Mutational analysis of a nanobody designed against an XRE-family regulator

The target is an XRE-family transcriptional regulator from Allochromatium vinosum, or possibly one domain of it. The site is a largely helical surface on which aliphatic side chains lie beside charged ones. All structures and effects described here come from computation rather than experiment.

Target sequence: MLHARLKSARIARDLSQAQVATALDLSQGFVSKLESGDKTPSVELLQKLAKLYEVTESHLLGSTIEGSGDESSGSKTPAEIIALLLDPNLPSGLRALAEDPTINALKITLQEWRMLCSIALPREIDKAGYIQILLAIRGVLGS

Starting nanobody: QVQLVESGGGLVQPGRSLRLSCAASGYTLSGKLVAWYRQAPGKQRELVASILNGDMISYADSVKGRFTISRDNGKNTVYLQMNSLKPEDTAVYYCNVRSGEYWGQGTQVTVSS

Predicted structure:
């Protein structure tokens, strides 16, 4: 449900309702009502909330993937990413991306890793090429 | 030239603990995907634990809650703390650095009463 996901996303960012209200020029009471379900955010406000919480609107709206073990295995997301990266056929450019500590700021998600790993290219590309692909995907899906 | 040296294996009784070390020379382990594998007699090599960066860690289901992988970047070493050892854990343990496909020589762990 949207209101529950709004609350979870705020807490995951370690933000208080007051901090969110200040950041978006809202009252704390209005943020509280969004999180209780008493109010529904406009599309514009939903976009601002998604940006502030660093999640997609699709994530807030339910990502449409229900019944996965994701909640029961929240600590297993790193294991699933590592399983993708242990593939002996993993392109060297993608491995270089995964092992570059400066890329941690990109906060590449499991779904993004799956998309990058699934791309069939006619030739190998380097780490920078995979960063360009990632940013293009985010630009298309996030704009 | 890259060398990986495993150590810390031995013969222990069931329920006891061992700490394996994988020390690297000629290669920096910080940030790299490092994995522990094991191979029991007559069996295929299997993944036991892996670490990527400081915060992405994975374990085989058979060792979860008993084994802990860690990294000491100051010593360029990856550890595998193995608690509550069982006879089924008997194997040669190898560390692997996936970039460049570097492997150590292995260290024997034998769990027997």
């Amino acid at each position: 449900m949207l209101h529950a996901r709004l609350k979870s996303a705020r807490i995951a960012r370690d933000l208080s309702q007051a901090q969110v209200a200040t950041a978006l020029d809202l009252s704390q009471g209005f943020v509280s009502k969004l999180e209780s379900g008493d109010k529904t955010p406009s599309v514009e406000l939903l976009q601002k909330l998604a940006k502030l919480y660093e999640v997609t609107e699709s994530h807030l709206l339910g990502s449409t993937i229900e019944g996965s073990g994701d909640e029961s295995s929240g600590s297993k997301t790193p294991a699933e990413i590592i399983a993708l990266l242990l593939d002996p056929n993993l392109p060297s450019g993608l491995r270089a991306l995964a092992e570059d500590p400066t890329i941690n700021a990109l906060k590449i998600t499991l779904q993004e890793w799956r998309m990058l790993c699934s791309i069939a290219l006619p030739r190998e590309i380097d780490k920078a090429g995979y960063i360009q692909i990632l940013l293009a995907i985010r630009g298309v899906l996030g704009s | 030239q890259v060398q990986l040296v495993e150590s810390g294996g031995g013969l222990v009784q069931p329920g006891r603990s061992l700490r394996l070390s994988c020390a690297a020379s000629g290669y920096t382990l910080s940030g790299k995907l490092v994995a522990w594998y094991r191979q029991a007699p007559g069996k295929q090599r299997e993944l036991v634990a892996s670490i990527l960066n400081g915060d992405m860690i994975s374990y085989a289901d058979s060792v979860k809650g008993r084994f802990t992988i860690s990294r000491d970047n100051g010593k360029n070493t990856v550890y595998l703390q193995m608690n509550s050892l069982k006879p089924e854990d008997t194997a040669v343990y190898y560390c692997n650095v996936r970039s460049g496909e570097y492997w150590g020589q292995g260290t024997q762990v034998t769990v027997s009463s």

Numbering is sequential along each chain and follows no antibody scheme. Initially, the binder's Leu33, Leu47, Ser50, Met56 and Ser58 cover a hydrophobic stretch of the target from Pro78 to Leu86. Binder Lys32, Leu33 and Leu52 meet target Glu99, and binder Arg98 lies near the like-charged target Arg95. Each variant is made from, and compared with, the best design so far, called the baseline.

1. The Ser99Asp variant is predicted to bind about as well as the baseline. In CDR3, the serine only grazes target Arg95, whereas aspartate rests against it but also approaches the negative target Glu99. That repulsion may offset the gains, which include a salt bridge from binder Lys32 to target Glu99. The mutation is not kept.

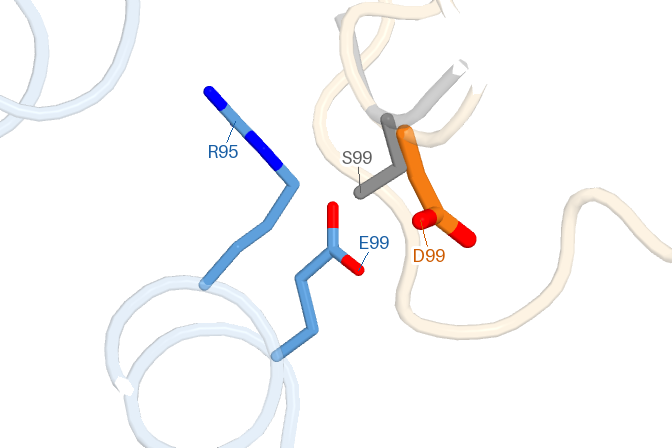
Ser99Asp beside target Arg95 and Glu99, with the old side chain in gray, the new one in orange and target residues in blue. Here and below, any dashes link polar atoms that lie close in one sampled model; the text follows the consensus of the predictions, so the two can differ.

2. Predicted affinity following Asn53Tyr and Ser99Glu turns out lower. Asn53, in CDR2, only brushes target Ala98, Glu99, Pro101 and Asn104. The variant cannot be placed reliably on the target, so its contacts offer no explanation, and both mutations are dropped.

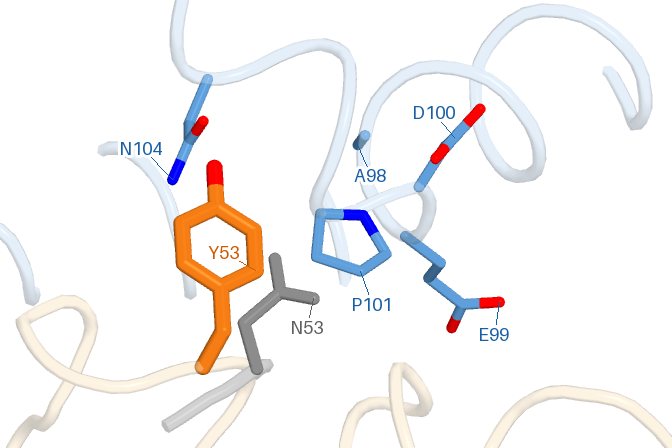
Asn53Tyr near target Ala98, Glu99, Pro101 and Asn104.

3. With Leu52Tyr and Arg98Ala, modelled binding is essentially unchanged. In CDR2, leucine lies against target Ala98 and Glu99, while tyrosine reaches Ile82 and Leu85 and hydrogen-bonds to the Ala98 backbone. Alanine removes the positive charge facing target Arg95. However, the binder moves and its Leu33 loses a backbone hydrogen bond to target Glu99, perhaps cancelling these benefits. The baseline stands.

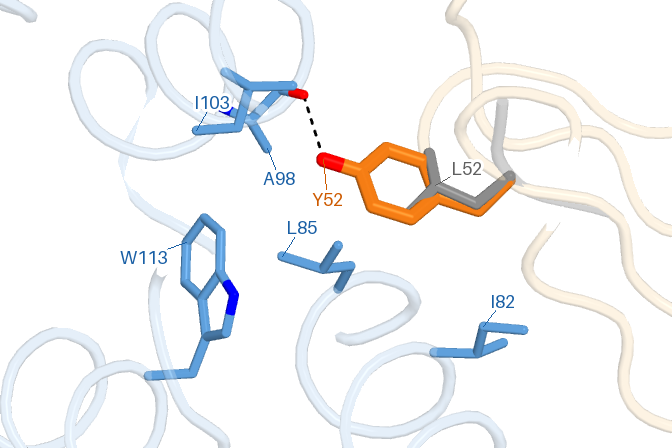
Leu52Tyr among target Ile82, Leu85 and Ala98.

4. The binder is changed by Leu33Met and Ser58Ala, and a severe impairment of binding is predicted. Leu33, in CDR1, sits on target Leu85 and Leu86, and Ser58, in CDR2, on Ala79. Flexible methionine may fit less snugly than branched leucine, but no dependable binding geometry emerges to test this. The pair is discarded.

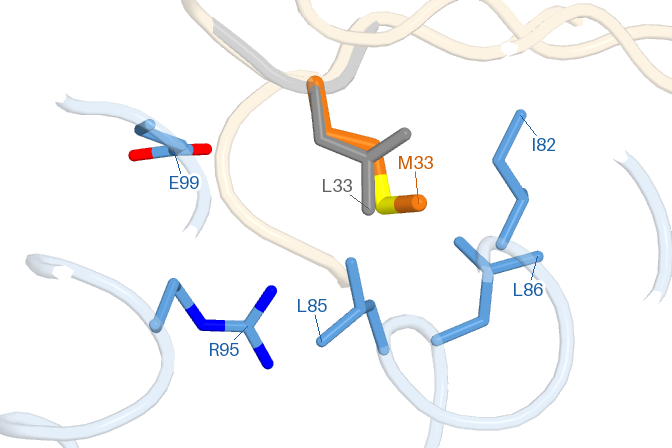
Leu33Met, superposed on the earlier complex, near target Leu85, Leu86 and Glu99.

5. Under Ser50Tyr and Ser58Trp, binding is expected to be far worse. The two CDR2 serines lie against target Ile82 and Ala79, respectively. Two large rings could crowd this helix face, although the variant's position is too uncertain to show it. Neither is retained.

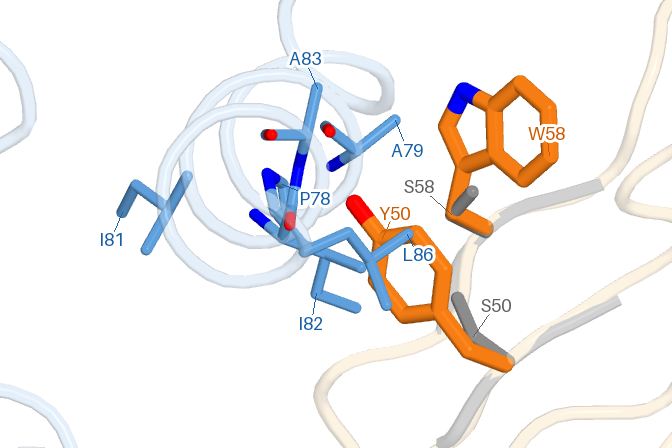
Ser50Tyr and Ser58Trp, superposed on the earlier complex, near target Ala79, Ile82 and Leu86.

6. Engineered into the baseline, Ser50Ala tightens predicted binding. Alanine makes less contact with target Ile82 than serine does, and binder Leu52 loses its packing against target Ala98, so the contacts do not explain the gain. Removing a hydroxyl from hydrophobic surroundings may reduce the cost of shedding water. Ala50 enters the baseline.

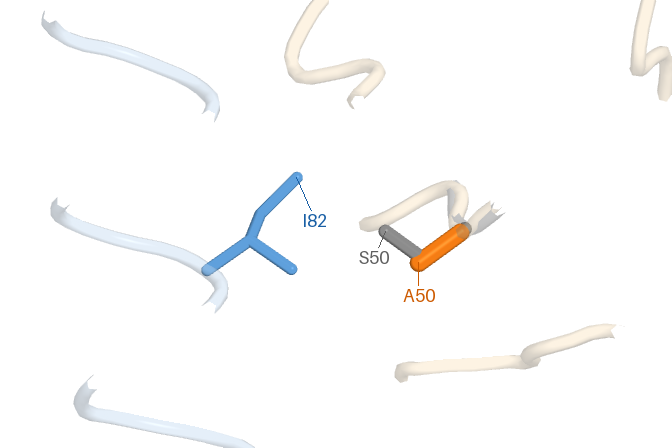
Ser50Ala beside target Ile82.

7. The Asn53His and Ser58Arg variant is a stronger predicted binder than the baseline. Asn53 has no stable contact, whereas histidine hydrogen-bonds to the backbone of target Ala98 and lies against Glu99 and Pro101. Arginine keeps the serine's contacts with target Ala79 and Ile82, adds Ala83 and hydrogen-bonds to the Ala79 backbone. Binder Ala50 also meets target Leu86. Either mutation could be responsible, and both are carried forward.

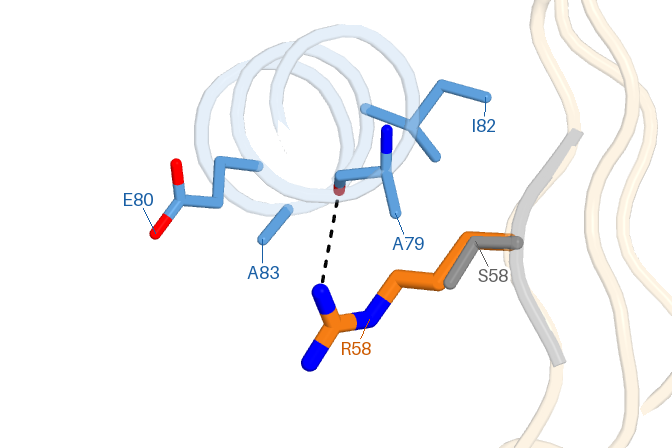
Ser58Arg against target Ala79, Ile82 and Ala83.

8. Computed affinity following Ser30Thr and Leu52Asn turns out much lower. Neither residue at CDR1 position 30 engages the target steadily. Asparagine gives up the leucine's packing on target Glu99 and only skims Ile82, Leu85 and Ala98, a nonpolar pocket that probably suits a small amide poorly. The binder shifts, its Ser99 losing a hydrogen bond to the target Leu85 backbone. Both mutations are rejected.

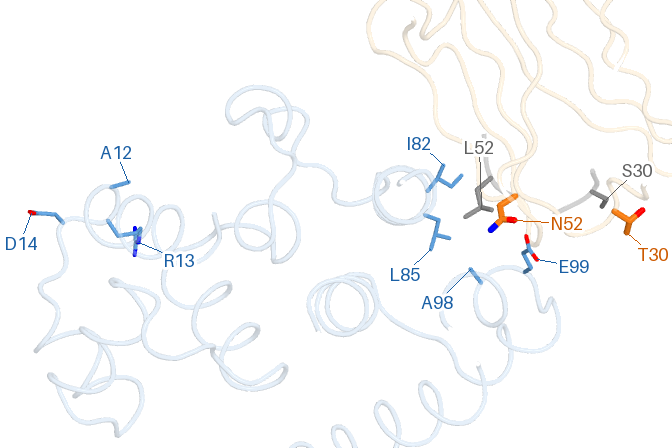
Leu52Asn and Ser30Thr, with target Ile82, Leu85, Ala98 and Glu99.

9. With His53Trp and Gly54Asp, predicted binding deteriorates sharply. Tryptophan still touches target Pro101 but trades the histidine's hydrogen bond to the Ala98 backbone for one to Asn104. Position 54 makes no lasting contact either way, though replacing glycine may strain CDR2. The binder again moves and loses its bond to the target Leu85 backbone. The baseline is unchanged.

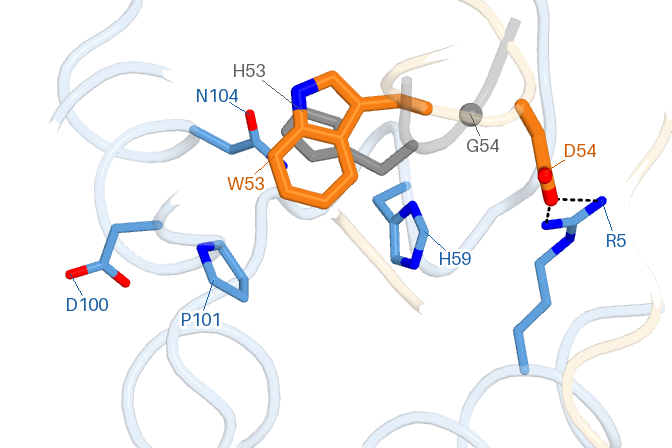
His53Trp and Gly54Asp near target Asp100, Pro101 and Asn104.

10. The binder is changed by Asp55Thr, with no net effect on modelled binding. This CDR2 residue is peripheral: aspartate grazes target Thr56 and, after the binder repositions, threonine grazes Pro78. The mutation is not adopted.

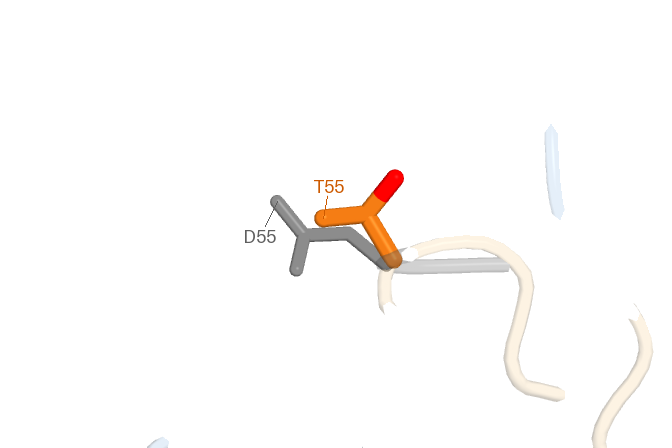
Asp55Thr, with no target residue close enough to be drawn.

11. Under Ser30Arg and Ser99Gln, predicted binding is better. Position 30 remains without a steady partner. Glutamine keeps the serine's hydrogen bond to the target Leu85 backbone and replaces the one to Arg95 with packing across Leu86, Asp87, Leu90 and Arg95. The binder also shifts, bringing its Ile51, Gly54 and Arg71 to target Glu66, while His53 loses contact with target Glu99. The longer, neutral amide is the likelier contributor, but it is not tested alone. Both mutations join the baseline.

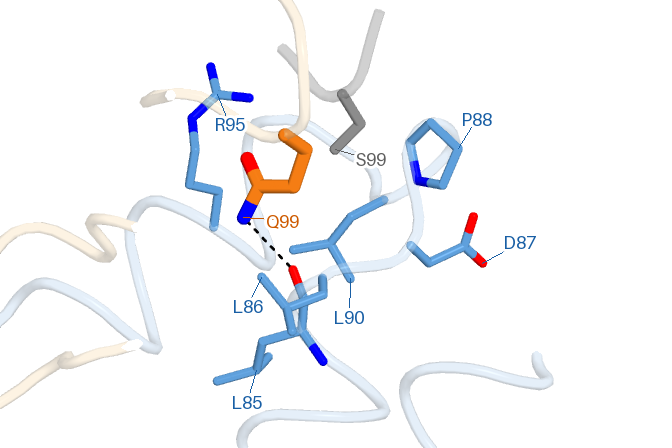
Ser99Gln among target Leu85, Leu86, Asp87, Leu90 and Arg95.

12. Introduced into this baseline, Gly31Ser strengthens computed binding. The CDR1 glycine scarcely reaches target Glu99, whereas serine hydrogen-bonds to its backbone and rests on Pro101. Binder His53 also gains packing against both residues. These additions apparently outweigh the loss of several contacts with target Glu66, and Ser31 is kept.

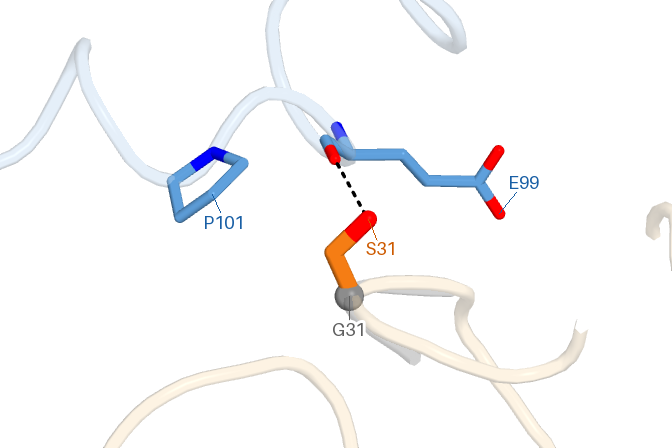
Gly31Ser beside target Glu99 and Pro101.

13. The Ser31Gly and Arg98His variant is a weaker predicted binder than the baseline. Histidine replaces the like-charge pairing with target Arg95 by a hydrogen bond, and hydrogen bonds to target Glu66 return. Glycine, however, forfeits the serine's hold on target Glu99 and Pro101. Given the preceding variant, this reversion plausibly accounts for the decline, leaving the histidine's own effect unresolved. Neither is retained.

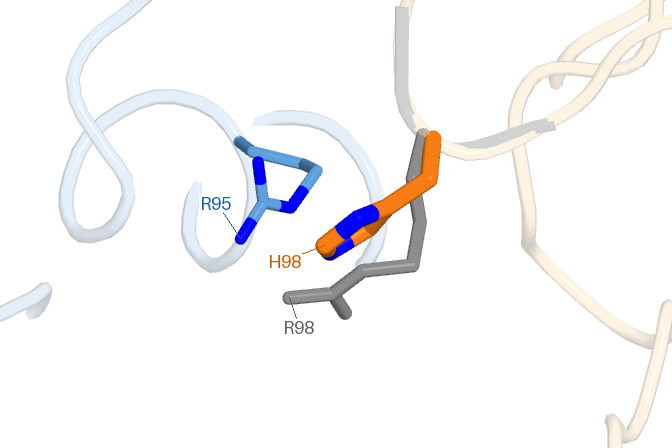
Arg98His beside target Arg95.

14. Predicted affinity following Leu33Phe turns out far lower. Like leucine, phenylalanine contacts target Leu85 and Leu86 and keeps the backbone hydrogen bond to Glu99. Yet the binder is displaced, and its Ala50 parts from target Leu86. Together with the methionine variant, this suggests that shape matters here beyond hydrophobicity. Leu33 stays.

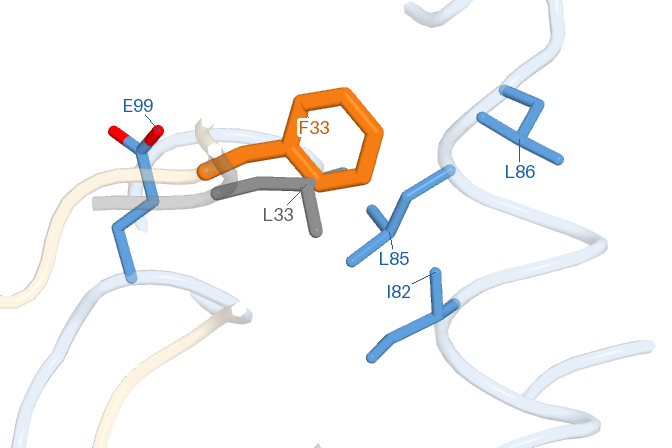
Leu33Phe against target Ile82, Leu85, Leu86 and Glu99.

15. With Lys32Asn and Gln99Asp, modelled binding deteriorates greatly. Asparagine adds a hydrogen bond to target Glu99 but removes a positive charge beside it. Aspartate abandons the glutamine's backbone bond and broad packing, and brings a negative charge near that same glutamate as the binder shifts. Aspartate may be tolerated in the first variant because Lys32 is present and only a serine is lost. Both mutations are discarded.

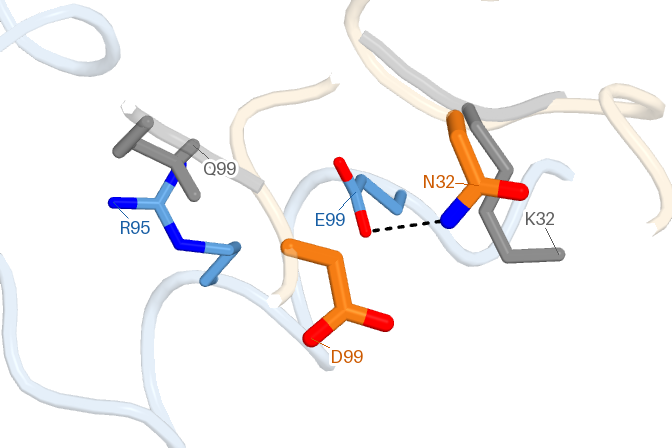
Gln99Asp and Lys32Asn near target Arg95 and Glu99.

16. The binder is changed by His53Gly and Arg58Ala, and impaired binding is predicted. Glycine loses the histidine's contacts, while alanine still touches target Ala79 and Ile82 but no longer Ala83. Hydrogen bonds to the backbones of target Ala98 and Ala79 both disappear, and the binder moves. This supports the value of the pair without separating its members, and His53 and Arg58 remain.

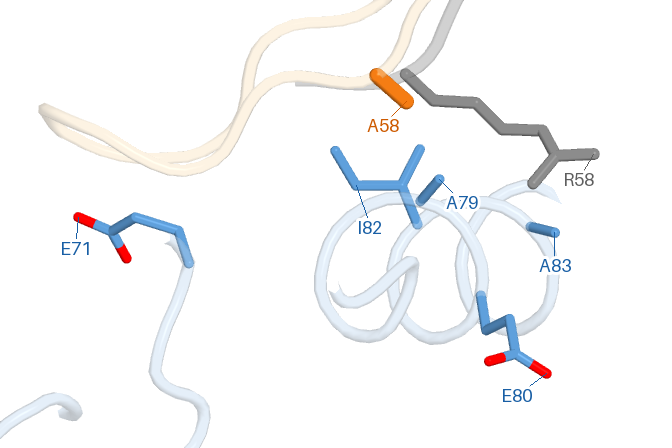
Arg58Ala beside target Ala79, Ile82 and Ala83.

The best design is therefore variant 12, which carries Ser30Arg, Gly31Ser, Ser50Ala, Asn53His, Ser58Arg and Ser99Gln. It is predicted to bind far better than the starting nanobody, with a confidently modelled interface.

Final nanobody: QVQLVESGGGLVQPGRSLRLSCAASGYTLRSKLVAWYRQAPGKQRELVAAILHGDMIRYADSVKGRFTISRDNGKNTVYLQMNSLKPEDTAVYYCNVRQGEYWGQGTQVTVSS

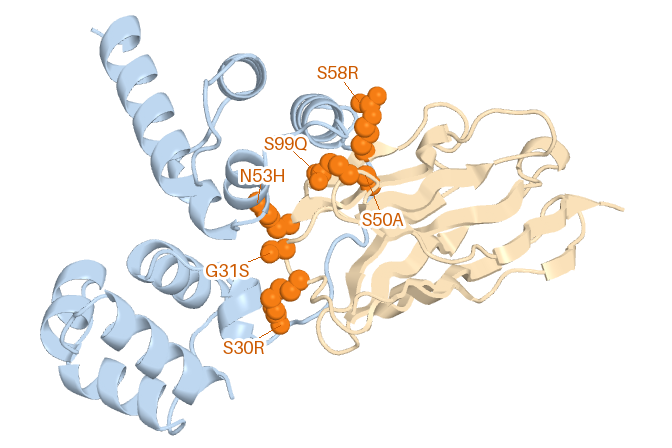
The final complex, with the target in pale blue, the binder in pale orange and side chains that differ from the start as orange spheres.

The predictions favor a closely fitted nonpolar core over the target's Pro78 to Leu86 helix, formed by binder Leu33, Leu47, Ala50 and Met56. Around it, they favor polar side chains that both pack and hydrogen-bond to the target backbone: Ser31 to Glu99, His53 to Ala98, Arg58 to Ala79 and Gln99 to Leu85. Binder Lys32 and Leu52 flank target Glu99, and position 52 appears to need a sizeable hydrophobic group. The framework also engages the target loop from Thr64 to Glu71, including salt bridges from binder Lys64 to Glu71 and from binder Arg71 to Glu66, although no variant tests these directly.

The predictions disfavor phenylalanine at binder position 33. Less certainly, because the mutations come in pairs, they disfavor methionine there, large aromatics at 50, 53 and 58, asparagine at 52, and an acid at 99 in place of glutamine. Of the favored substitutions, only Ser31 and Ala50 are supported by single mutations.